Changing an antibody against a bacterial inorganic diphosphatase

The surface this antibody Fv covers is made of strands, a helix near the target's C-terminus and nearby loops. The target is a bacterial inorganic diphosphatase, an enzyme that splits pyrophosphate. All structures and binding outcomes here are computed, and none is measured.

Target sequence: MIKVFIQDEAGSYDRNLHNEKTLEYKSTFRISRPYPYPYGFIIGTSAEDKDNVDCYVITNERLKTGTIVECEPIGLLEQVEDGEVDHKILAVIPGEDSELGEGLLEVFRDFISHVLGKRASVGRLLPREAALRHIQAFRDA

Starting antibody: VH: QVQLQESGPGLVKPSQTLSLTCTVSAYSFSSDYDWNWIRQHPGKGLEWIGYIVYSGFTVYNPSLKSRVTISRDTSKNQFSLKLSSVTAADTAVYYCARIDVEDLRASWGQGTTLTVSS VL: DIQMTQSPSSLSASVGDRVTITCRASQNIGKFLAWYQQKPGKVPKPLIYSASTLESGVPSRFSGSGSGTDFTLTISSLQPEDVATYFCHQYLYYPFTFGAGTKLELK

A model of the two together, with the target as the first chain:
Amino acid sequence: MIKVFIQDEAGSYDRNLHNEKTLEYKSTFRISRPYPYPYGFIIGTSAEDKDNVDCYVITNERLKTGTIVECEPIGLLEQVEDGEVDHKILAVIPGEDSELGEGLLEVFRDFISHVLGKRASVGRLLPREAALRHIQAFRDA
Amino acid sequence: QVQLQESGPGLVKPSQTLSLTCTVSAYSFSSDYDWNWIRQHPGKGLEWIGYIVYSGFTVYNPSLKSRVTISRDTSKNQFSLKLSSVTAADTAVYYCARIDVEDLRASWGQGTTLTVSS
Amino acid sequence: DIQMTQSPSSLSASVGDRVTITCRASQNIGKFLAWYQQKPGKVPKPLIYSASTLESGVPSRFSGSGSGTDFTLTISSLQPEDVATYFCHQYLYYPFTFGAGTKLELK
């Protein structure tokens, strides 16, 4: 189980930057595609003074900016941005299920390619074990 | 049982680009695995260079990323390493390796020695 | 980068001895540590993954323990065929890194 602070709402063109330690709202800017799923960051994963690990919550529920949601990790979206590893956790709300298939991968490829262009590349949807390893690597000491 | 075999020129002159190929047999090149290059310097430890996946997505060691390209040829069940602007410090035994993404178990190639010398 | 410090760098032991080799990570790596055996002129052979799980076909005299930063490979009763260099390897943080190795020789 992980706690995800919801920064950006599914269907929104707004990216809502927050202070990732205090959770205070900072600013909003627009992106070129609406978020396909609620998006935010995992509380307690800012080791070495880096930003927390990012997470998409695969759900049809409306999750509002500023809420904290308990989720179960199900996979890892392989991503490199500006030559650096920038993988994202995929999670579900407890009791919900989601299939890690080519359809879901294409949703993320379409979104990321339009928002980040050539700055980013998208690899695979990796299984739960890879997601757990990635979370562990960034967990606060 | 997967078999991996490295091949390359054995000797490369300084400032040139080294090029190595790993041929995969007894198993198909697939997306369930990371296809790695790892090198071992004379009398020293091992250094991870990077990996490629079936789709062409790559991850590189930051210390080498400006000089490294890993590519694949799925029709030949091969993946390759190019390392540009080589120096004597790049002299090593180069291994390819397949690593399972779930349990991280590795299958290693036989290794090929590459010497950088005038 | 995560530094992997092995000790000793070399040791000599007799057939039947209990041998202990240690590996320390510069940061907490959980249980994401593997041990490899490399005989002269041969490729590294995996022995242990996840700190303590024996690879298939590895003799039961080999065992691994530890988590976090401190890890141990133990050979309960040394055999002549165990003469090799042993490496630890962390696979949690990019770039993946290896220990410098421990050369094990027979007295």

Antibody residues are marked heavy or light and numbered sequentially along each chain; unmarked residues are the target's. At the start, heavy CDR-H1 and CDR-H2 cover the strands around E78 and R124, while CDR-H3 and the light chain meet the helix around R133. Each variant is made from, and compared with, the best design so far, called the reference.

Q: Do light G30H and light L92I favour or disfavour predicted binding?

A: They favour it, and both carry forward. In CDR-L1, light G30 has no steady contact, whereas histidine rests against Q136 and hydrogen-bonds to its backbone. In CDR-L3, light I92 keeps the leucine's contacts with R133 and A137 but gives up Q136. The added hold on the helix may explain the gain, though this variant cannot separate the two changes.

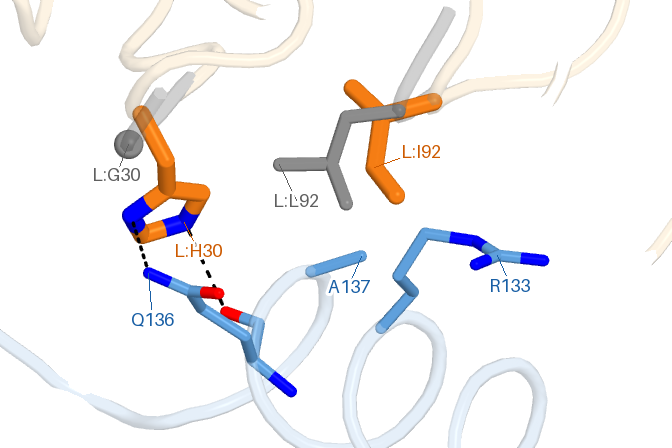
Light G30H and L92I beside R133, Q136 and A137, with old side chains gray, new ones orange and target residues blue. Only one of the repeated predictions is pictured each time, with dashes for its possible hydrogen bonds; only those that persist from model to model count as bonds in the text.

Q: What is the call on heavy D32E, Y33F and V59E: keep, cut or indifferent?

A: Cut; predicted binding worsens sharply. In the reference's CDR-H1, heavy D32 grazes R124 and heavy Y33 hydrogen-bonds to it through the backbone. Heavy V59, in CDR-H2, brushes V80 and V85. The variant cannot be placed reliably. A charge beside two valines may be costly, but no change is isolated.

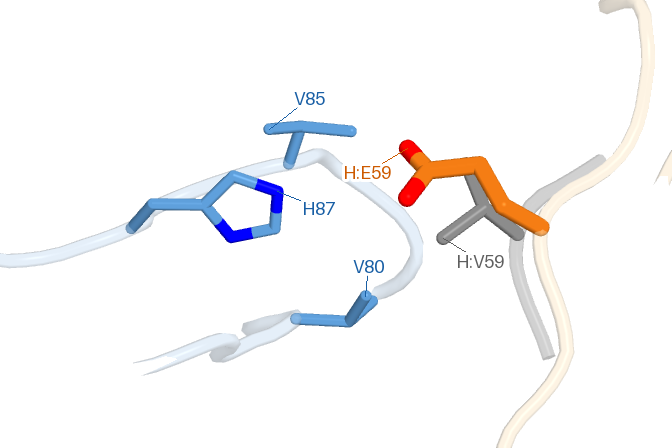
Heavy V59E near V80, V85 and H87.

Q: Do heavy F57N and light Y93W undermine what the reference does well?

A: Yes, predicted binding falls steeply, and the pose becomes uncertain. Heavy F57, in CDR-H2, lies across E78, Q79, V80, S121, V122 and G123, a patch that small, polar asparagine would probably cover poorly. Light Y93, in CDR-L3, contacts A137 and hydrogen-bonds to its backbone, which bulkier tryptophan might not manage. Either could be responsible.

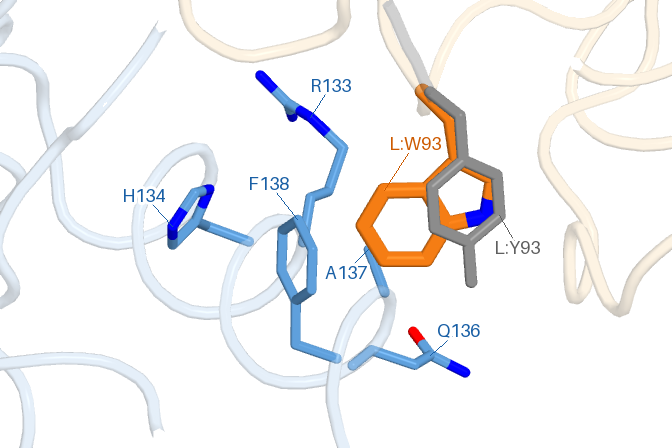
Light Y93W laid onto the reference pose, near Q136, A137 and F138.

Q: Are heavy S31Y, D34Y and F57N expected to help or hinder binding?

A: They hinder it greatly, leaving no dependable pose. In CDR-H1, heavy S31 makes a backbone hydrogen bond to R124 and heavy D34 forms a salt bridge with it, so two tyrosines may crowd that arginine. Heavy F57N again removes the ring covering the strands; suspicion of it grows, but it is not tested alone.

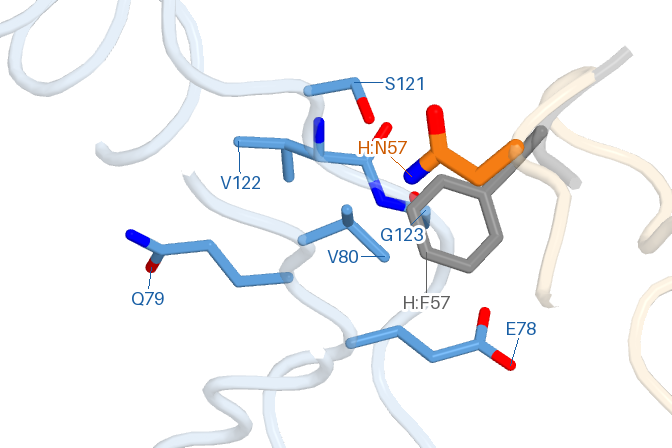
Heavy F57N laid onto the reference pose, against E78 to V80 and S121 to G123.

Q: Keep, cut or indifferent on heavy S31D?

A: Keep; predicted binding improves, and this becomes the reference. Aspartate retains the serine's backbone hydrogen bond to R124 and now also nestles against it. Its negative charge plausibly suits the arginine, although no salt bridge appears.

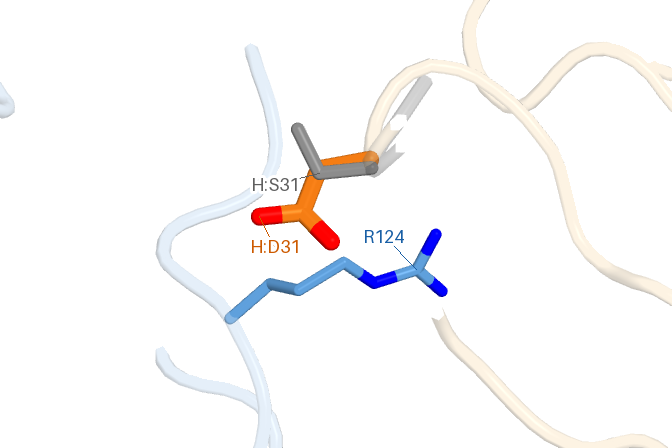
Heavy S31D beside R124.

Q: Does light Y93R weaken the reference's predicted hold?

A: No, it keeps pace, and the reference stays. Arginine trades the tyrosine's hydrogen bond and packing at A137 for contact with F138, while light I92 loses R133. The gain and losses seem to cancel.

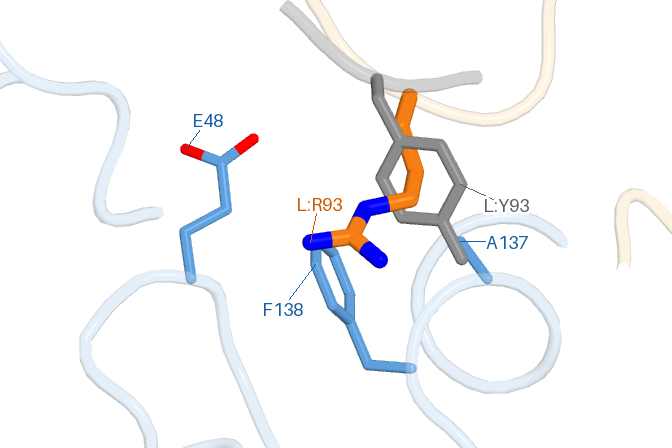
Light Y93R with E48, A137 and F138.

Q: Does heavy D34A favour or disfavour predicted binding?

A: It strongly disfavours it, and the model cannot settle on a pose. Alanine removes a possible repulsion from E78, but also the salt bridge to R124. In this reference, the bridge appears to matter more.

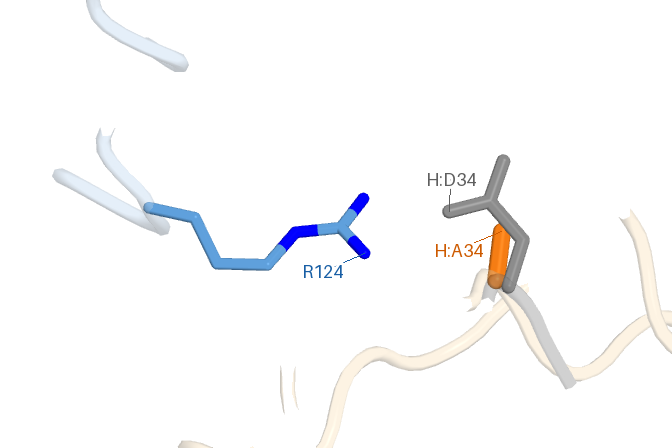
Heavy D34A laid onto the reference pose, near R124.

Q: What is the call on heavy V101A with light F32Y and Y93R?

A: Keep all three; modelled binding improves. In CDR-H3, heavy A101 gives up the valine's contacts with L126 and P127 but retains the backbone hydrogen bond to R133. Light Y32, in CDR-L1, still lies against R133 and Q136 and adds a hydrogen bond to Q136. Light R93 loses the bond to A137 but touches both A137 and F138, close to the like-charged K50.

Nearby, heavy E102 now contacts E129, heavy D34 no longer sits close to E78, light I92 shifts from R133 to Q136, and light Y94 leaves V85. Since light Y93R alone is neutral, the gain probably involves the other changes.

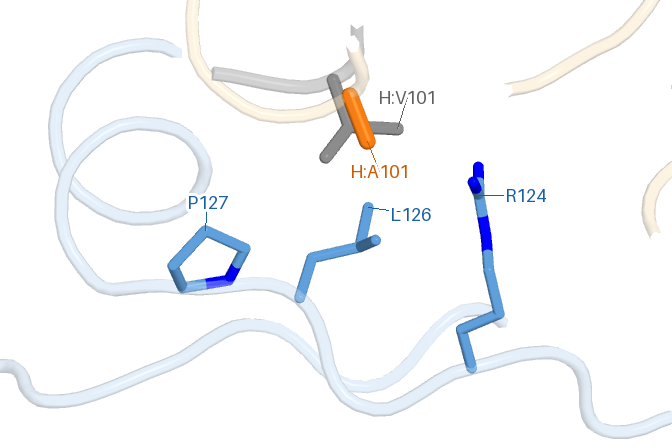
Heavy V101A near R124, L126 and P127.

Q: Do heavy D34A, heavy D100N and light Y94S undermine predicted binding?

A: No, they build on it, and all enter the reference. Heavy A34 only grazes R124, its salt bridge gone. Heavy position 100, in CDR-H3, has no steady target contact before or after, and light S94, in CDR-L3, just brushes V85, which the tyrosine had left. Light Q27 gains a hydrogen bond to E48, and light R93 a salt bridge with it.

Heavy D34A is very costly alone in an earlier reference, so its effect evidently depends on its surroundings. The E48 contacts may compensate, but no single change can be credited.

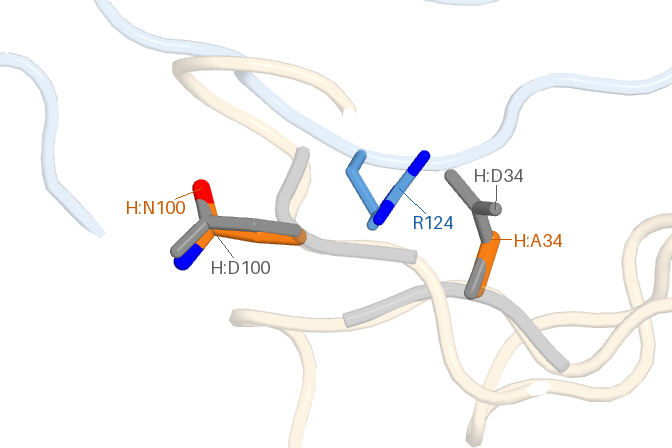
Heavy D34A and D100N near R124.

Q: Is light T53S expected to help or hinder binding?

A: It does neither, and is not adopted. Neither threonine nor serine makes steady target contact from this CDR-L2 position, so losing a methyl group probably matters little.

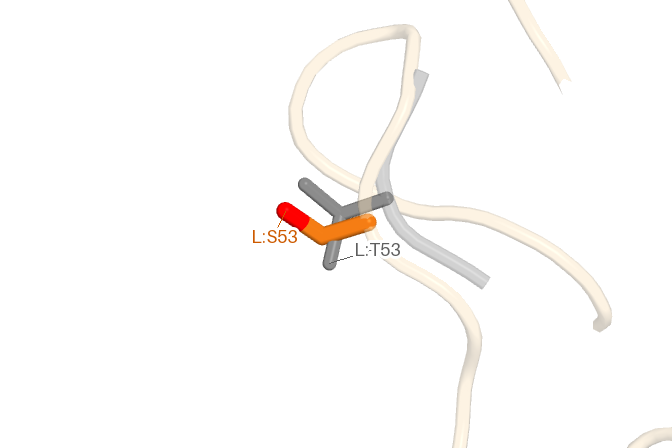
Light T53S, with no target residue near enough to draw.

Q: Keep, cut or indifferent on heavy A101Y?

A: Indifferent; predicted binding is flat, so alanine stays. Tyrosine loses the backbone bond to R133 and only skims it, while heavy D31 and Y33 lose their hold on R124. In exchange, heavy E102 forms a salt bridge with R133 and light Y32 hydrogen-bonds to E129. The larger ring seems to redistribute contacts without net benefit.

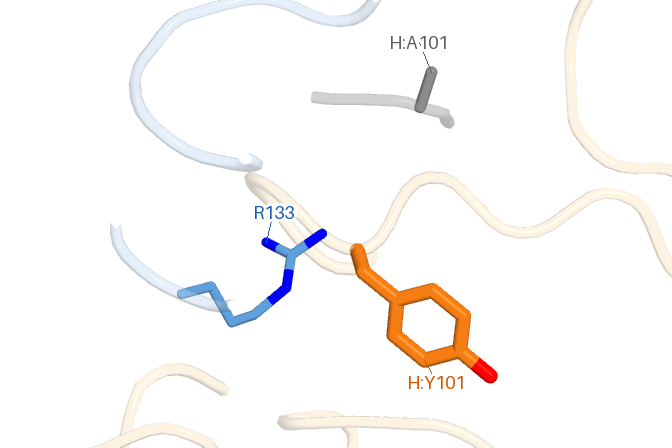
Heavy A101Y near R133, with the reference laid onto the new pose.

Q: Do heavy A101T with light H30D and Y32M undermine the reference?

A: Yes, severely, by prediction. Heavy T101 keeps the R133 backbone bond and adds a hydrogen bond to R124 and contacts with L126 and P127. However, light D30 only grazes Q136 and light M32 touches just R133, so both hydrogen bonds to Q136 disappear. Heavy D31 also stops packing against R124, and heavy E102 against E129. The losses at Q136 are a likely cause, though not isolated.

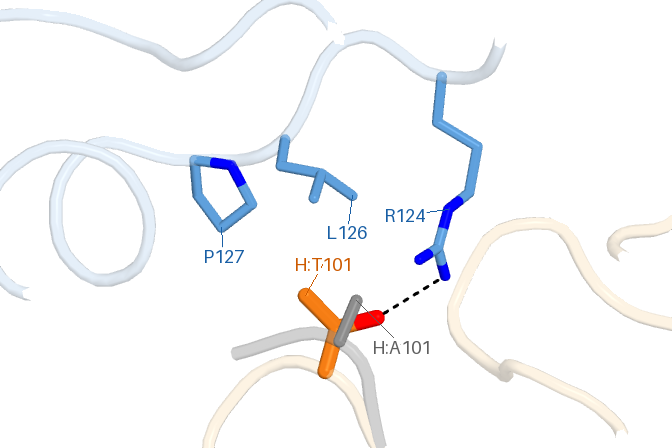
Heavy A101T with R124, L126 and P127.

Q: Does light Q27R favour or disfavour predicted binding?

A: It does neither, and glutamine stays. In CDR-L1, arginine replaces a hydrogen bond to E48 with packing and a salt bridge. Light R93 already pairs with E48, so a second positive charge may add little.

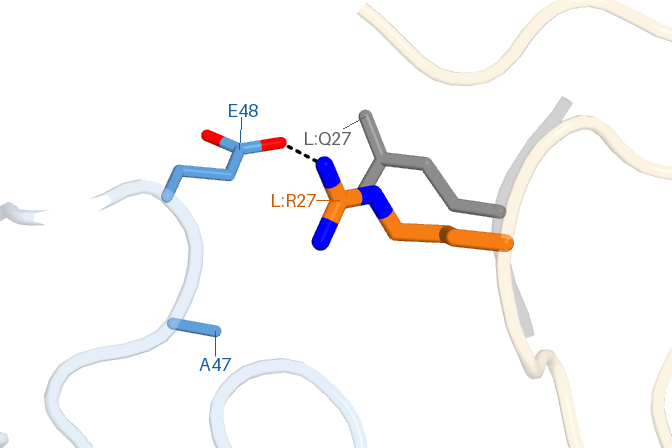
Light Q27R beside A47 and E48.

Q: What is the call on light H30L?

A: Cut; predicted binding worsens. Leucine still touches Q136, but its side chain cannot make the histidine's hydrogen bond to the backbone. Light Y32 also loses Q136, and light R93 moves away from K50. Histidine appears to support its neighbour as well as making its own bond.

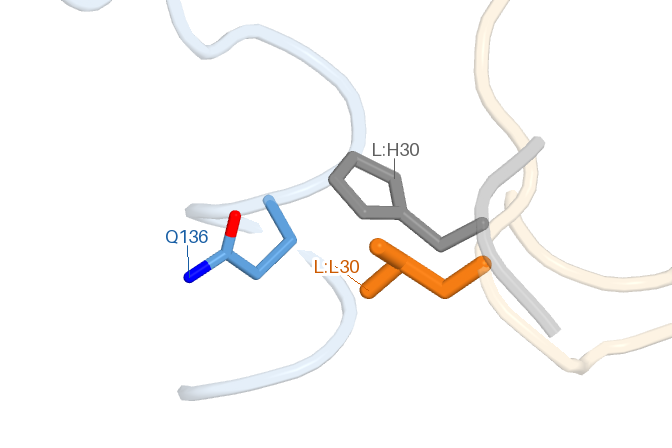
Light H30L against Q136.

Q: Do heavy D31N, A34T and S55Q undermine the reference's predicted binding?

A: Yes, greatly, and the antibody is modelled in a different pose. Heavy positions 31 and 34 leave R124: N31 makes a backbone hydrogen bond to R33, and T34 skims Y13 and P34. In CDR-H2, heavy S55 grazes R109, whereas heavy Q55 lies against P36. These contacts describe the move without revealing which change causes it.

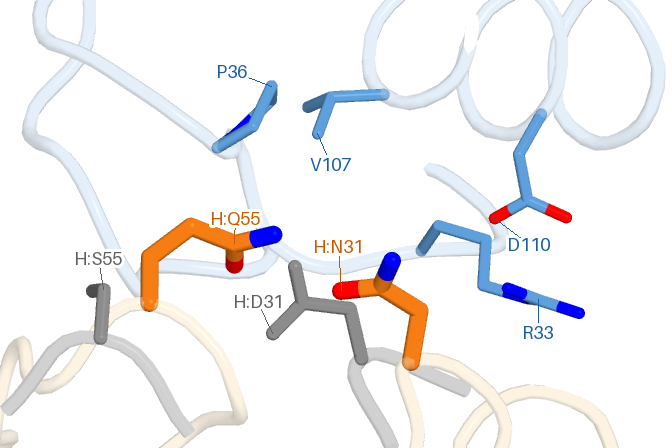
Heavy D31N and S55Q with R33, P36, V107 and D110, the reference laid onto the new pose.

Q: Is light Y32F expected to help or hinder binding?

A: It hinders it, so tyrosine stays. Phenylalanine still lies against R133 and Q136 but loses the hydrogen bond to Q136. Heavy D31 and Y33 also loosen at R124, heavy E102 sits near the like-charged E129, and light R93 leaves K50. Only a hydroxyl is removed, which suggests that it helps seat the wider interface.

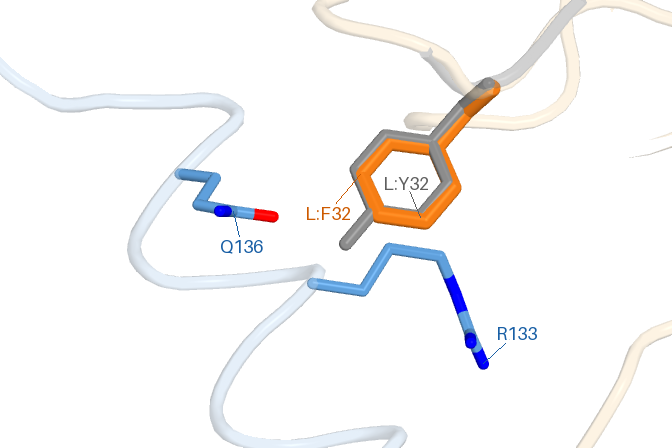
Light Y32F beside R133 and Q136.

Q: Keep, cut or indifferent on heavy V53Q with light H30E?

A: Cut; predicted binding drops sharply, and no trustworthy pose emerges. Heavy V53, in CDR-H2, sits against R124, where longer, polar glutamine may fit poorly. Light E30 gives up the histidine that bonds to the Q136 backbone, and a carboxylate is a poor hydrogen-bond donor. Their separate costs are unknown.

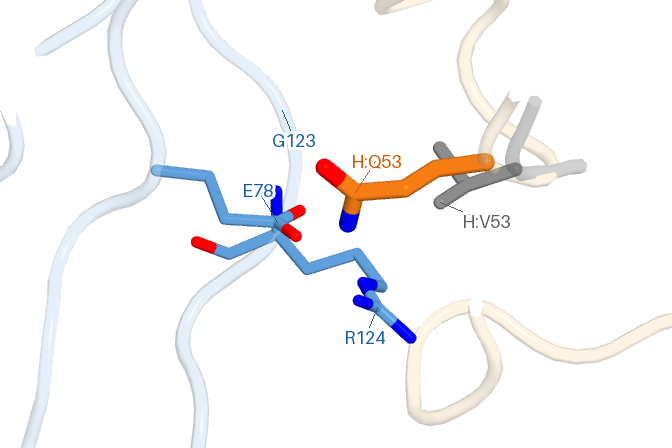
Heavy V53Q laid onto the reference pose, near E78, G123 and R124.

The best design carries heavy S31D, D34A, D100N and V101A, with light G30H, F32Y, L92I, Y93R and Y94S. It is predicted to bind far better than the start, with a confidently modelled interface.

Its sequence: VH: QVQLQESGPGLVKPSQTLSLTCTVSAYSFSDDYAWNWIRQHPGKGLEWIGYIVYSGFTVYNPSLKSRVTISRDTSKNQFSLKLSSVTAADTAVYYCARINAEDLRASWGQGTTLTVSS VL: DIQMTQSPSSLSASVGDRVTITCRASQNIHKYLAWYQQKPGKVPKPLIYSASTLESGVPSRFSGSGSGTDFTLTISSLQPEDVATYFCHQYIRSPFTFGAGTKLELK

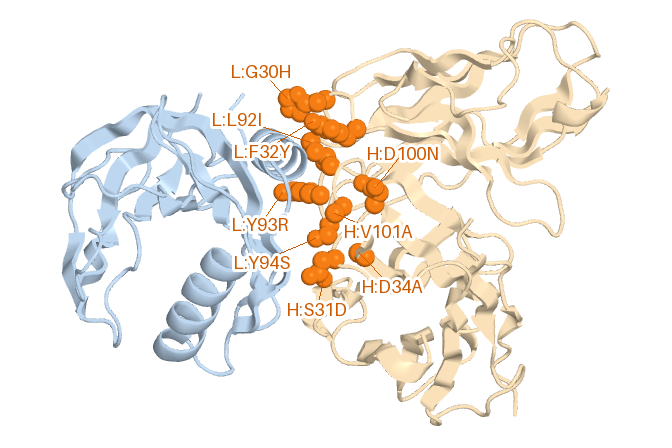
The final complex, target pale blue and antibody pale orange, with side chains that differ from the start as orange spheres.

On the helix, the predictions favour rings that also hydrogen-bond to Q136: histidine at light 30 and tyrosine at light 32. At R124 they favour aspartate at heavy 31, alongside the heavy Y33 backbone and compact heavy V53. The best design also keeps aromatic heavy F57 across the strands, heavy Y51 bonded to E78, and heavy A101, E102 and L104 around R133. Light Q27 and R93 supply polar and positive partners for E48, where further charge brings no predicted gain.

The predictions argue against leucine at light 30, phenylalanine at light 32, and removing heavy D34 without accompanying changes. Acids at light 30 and polar replacements at heavy 53 or 57 also look risky, though they are tested only in combination.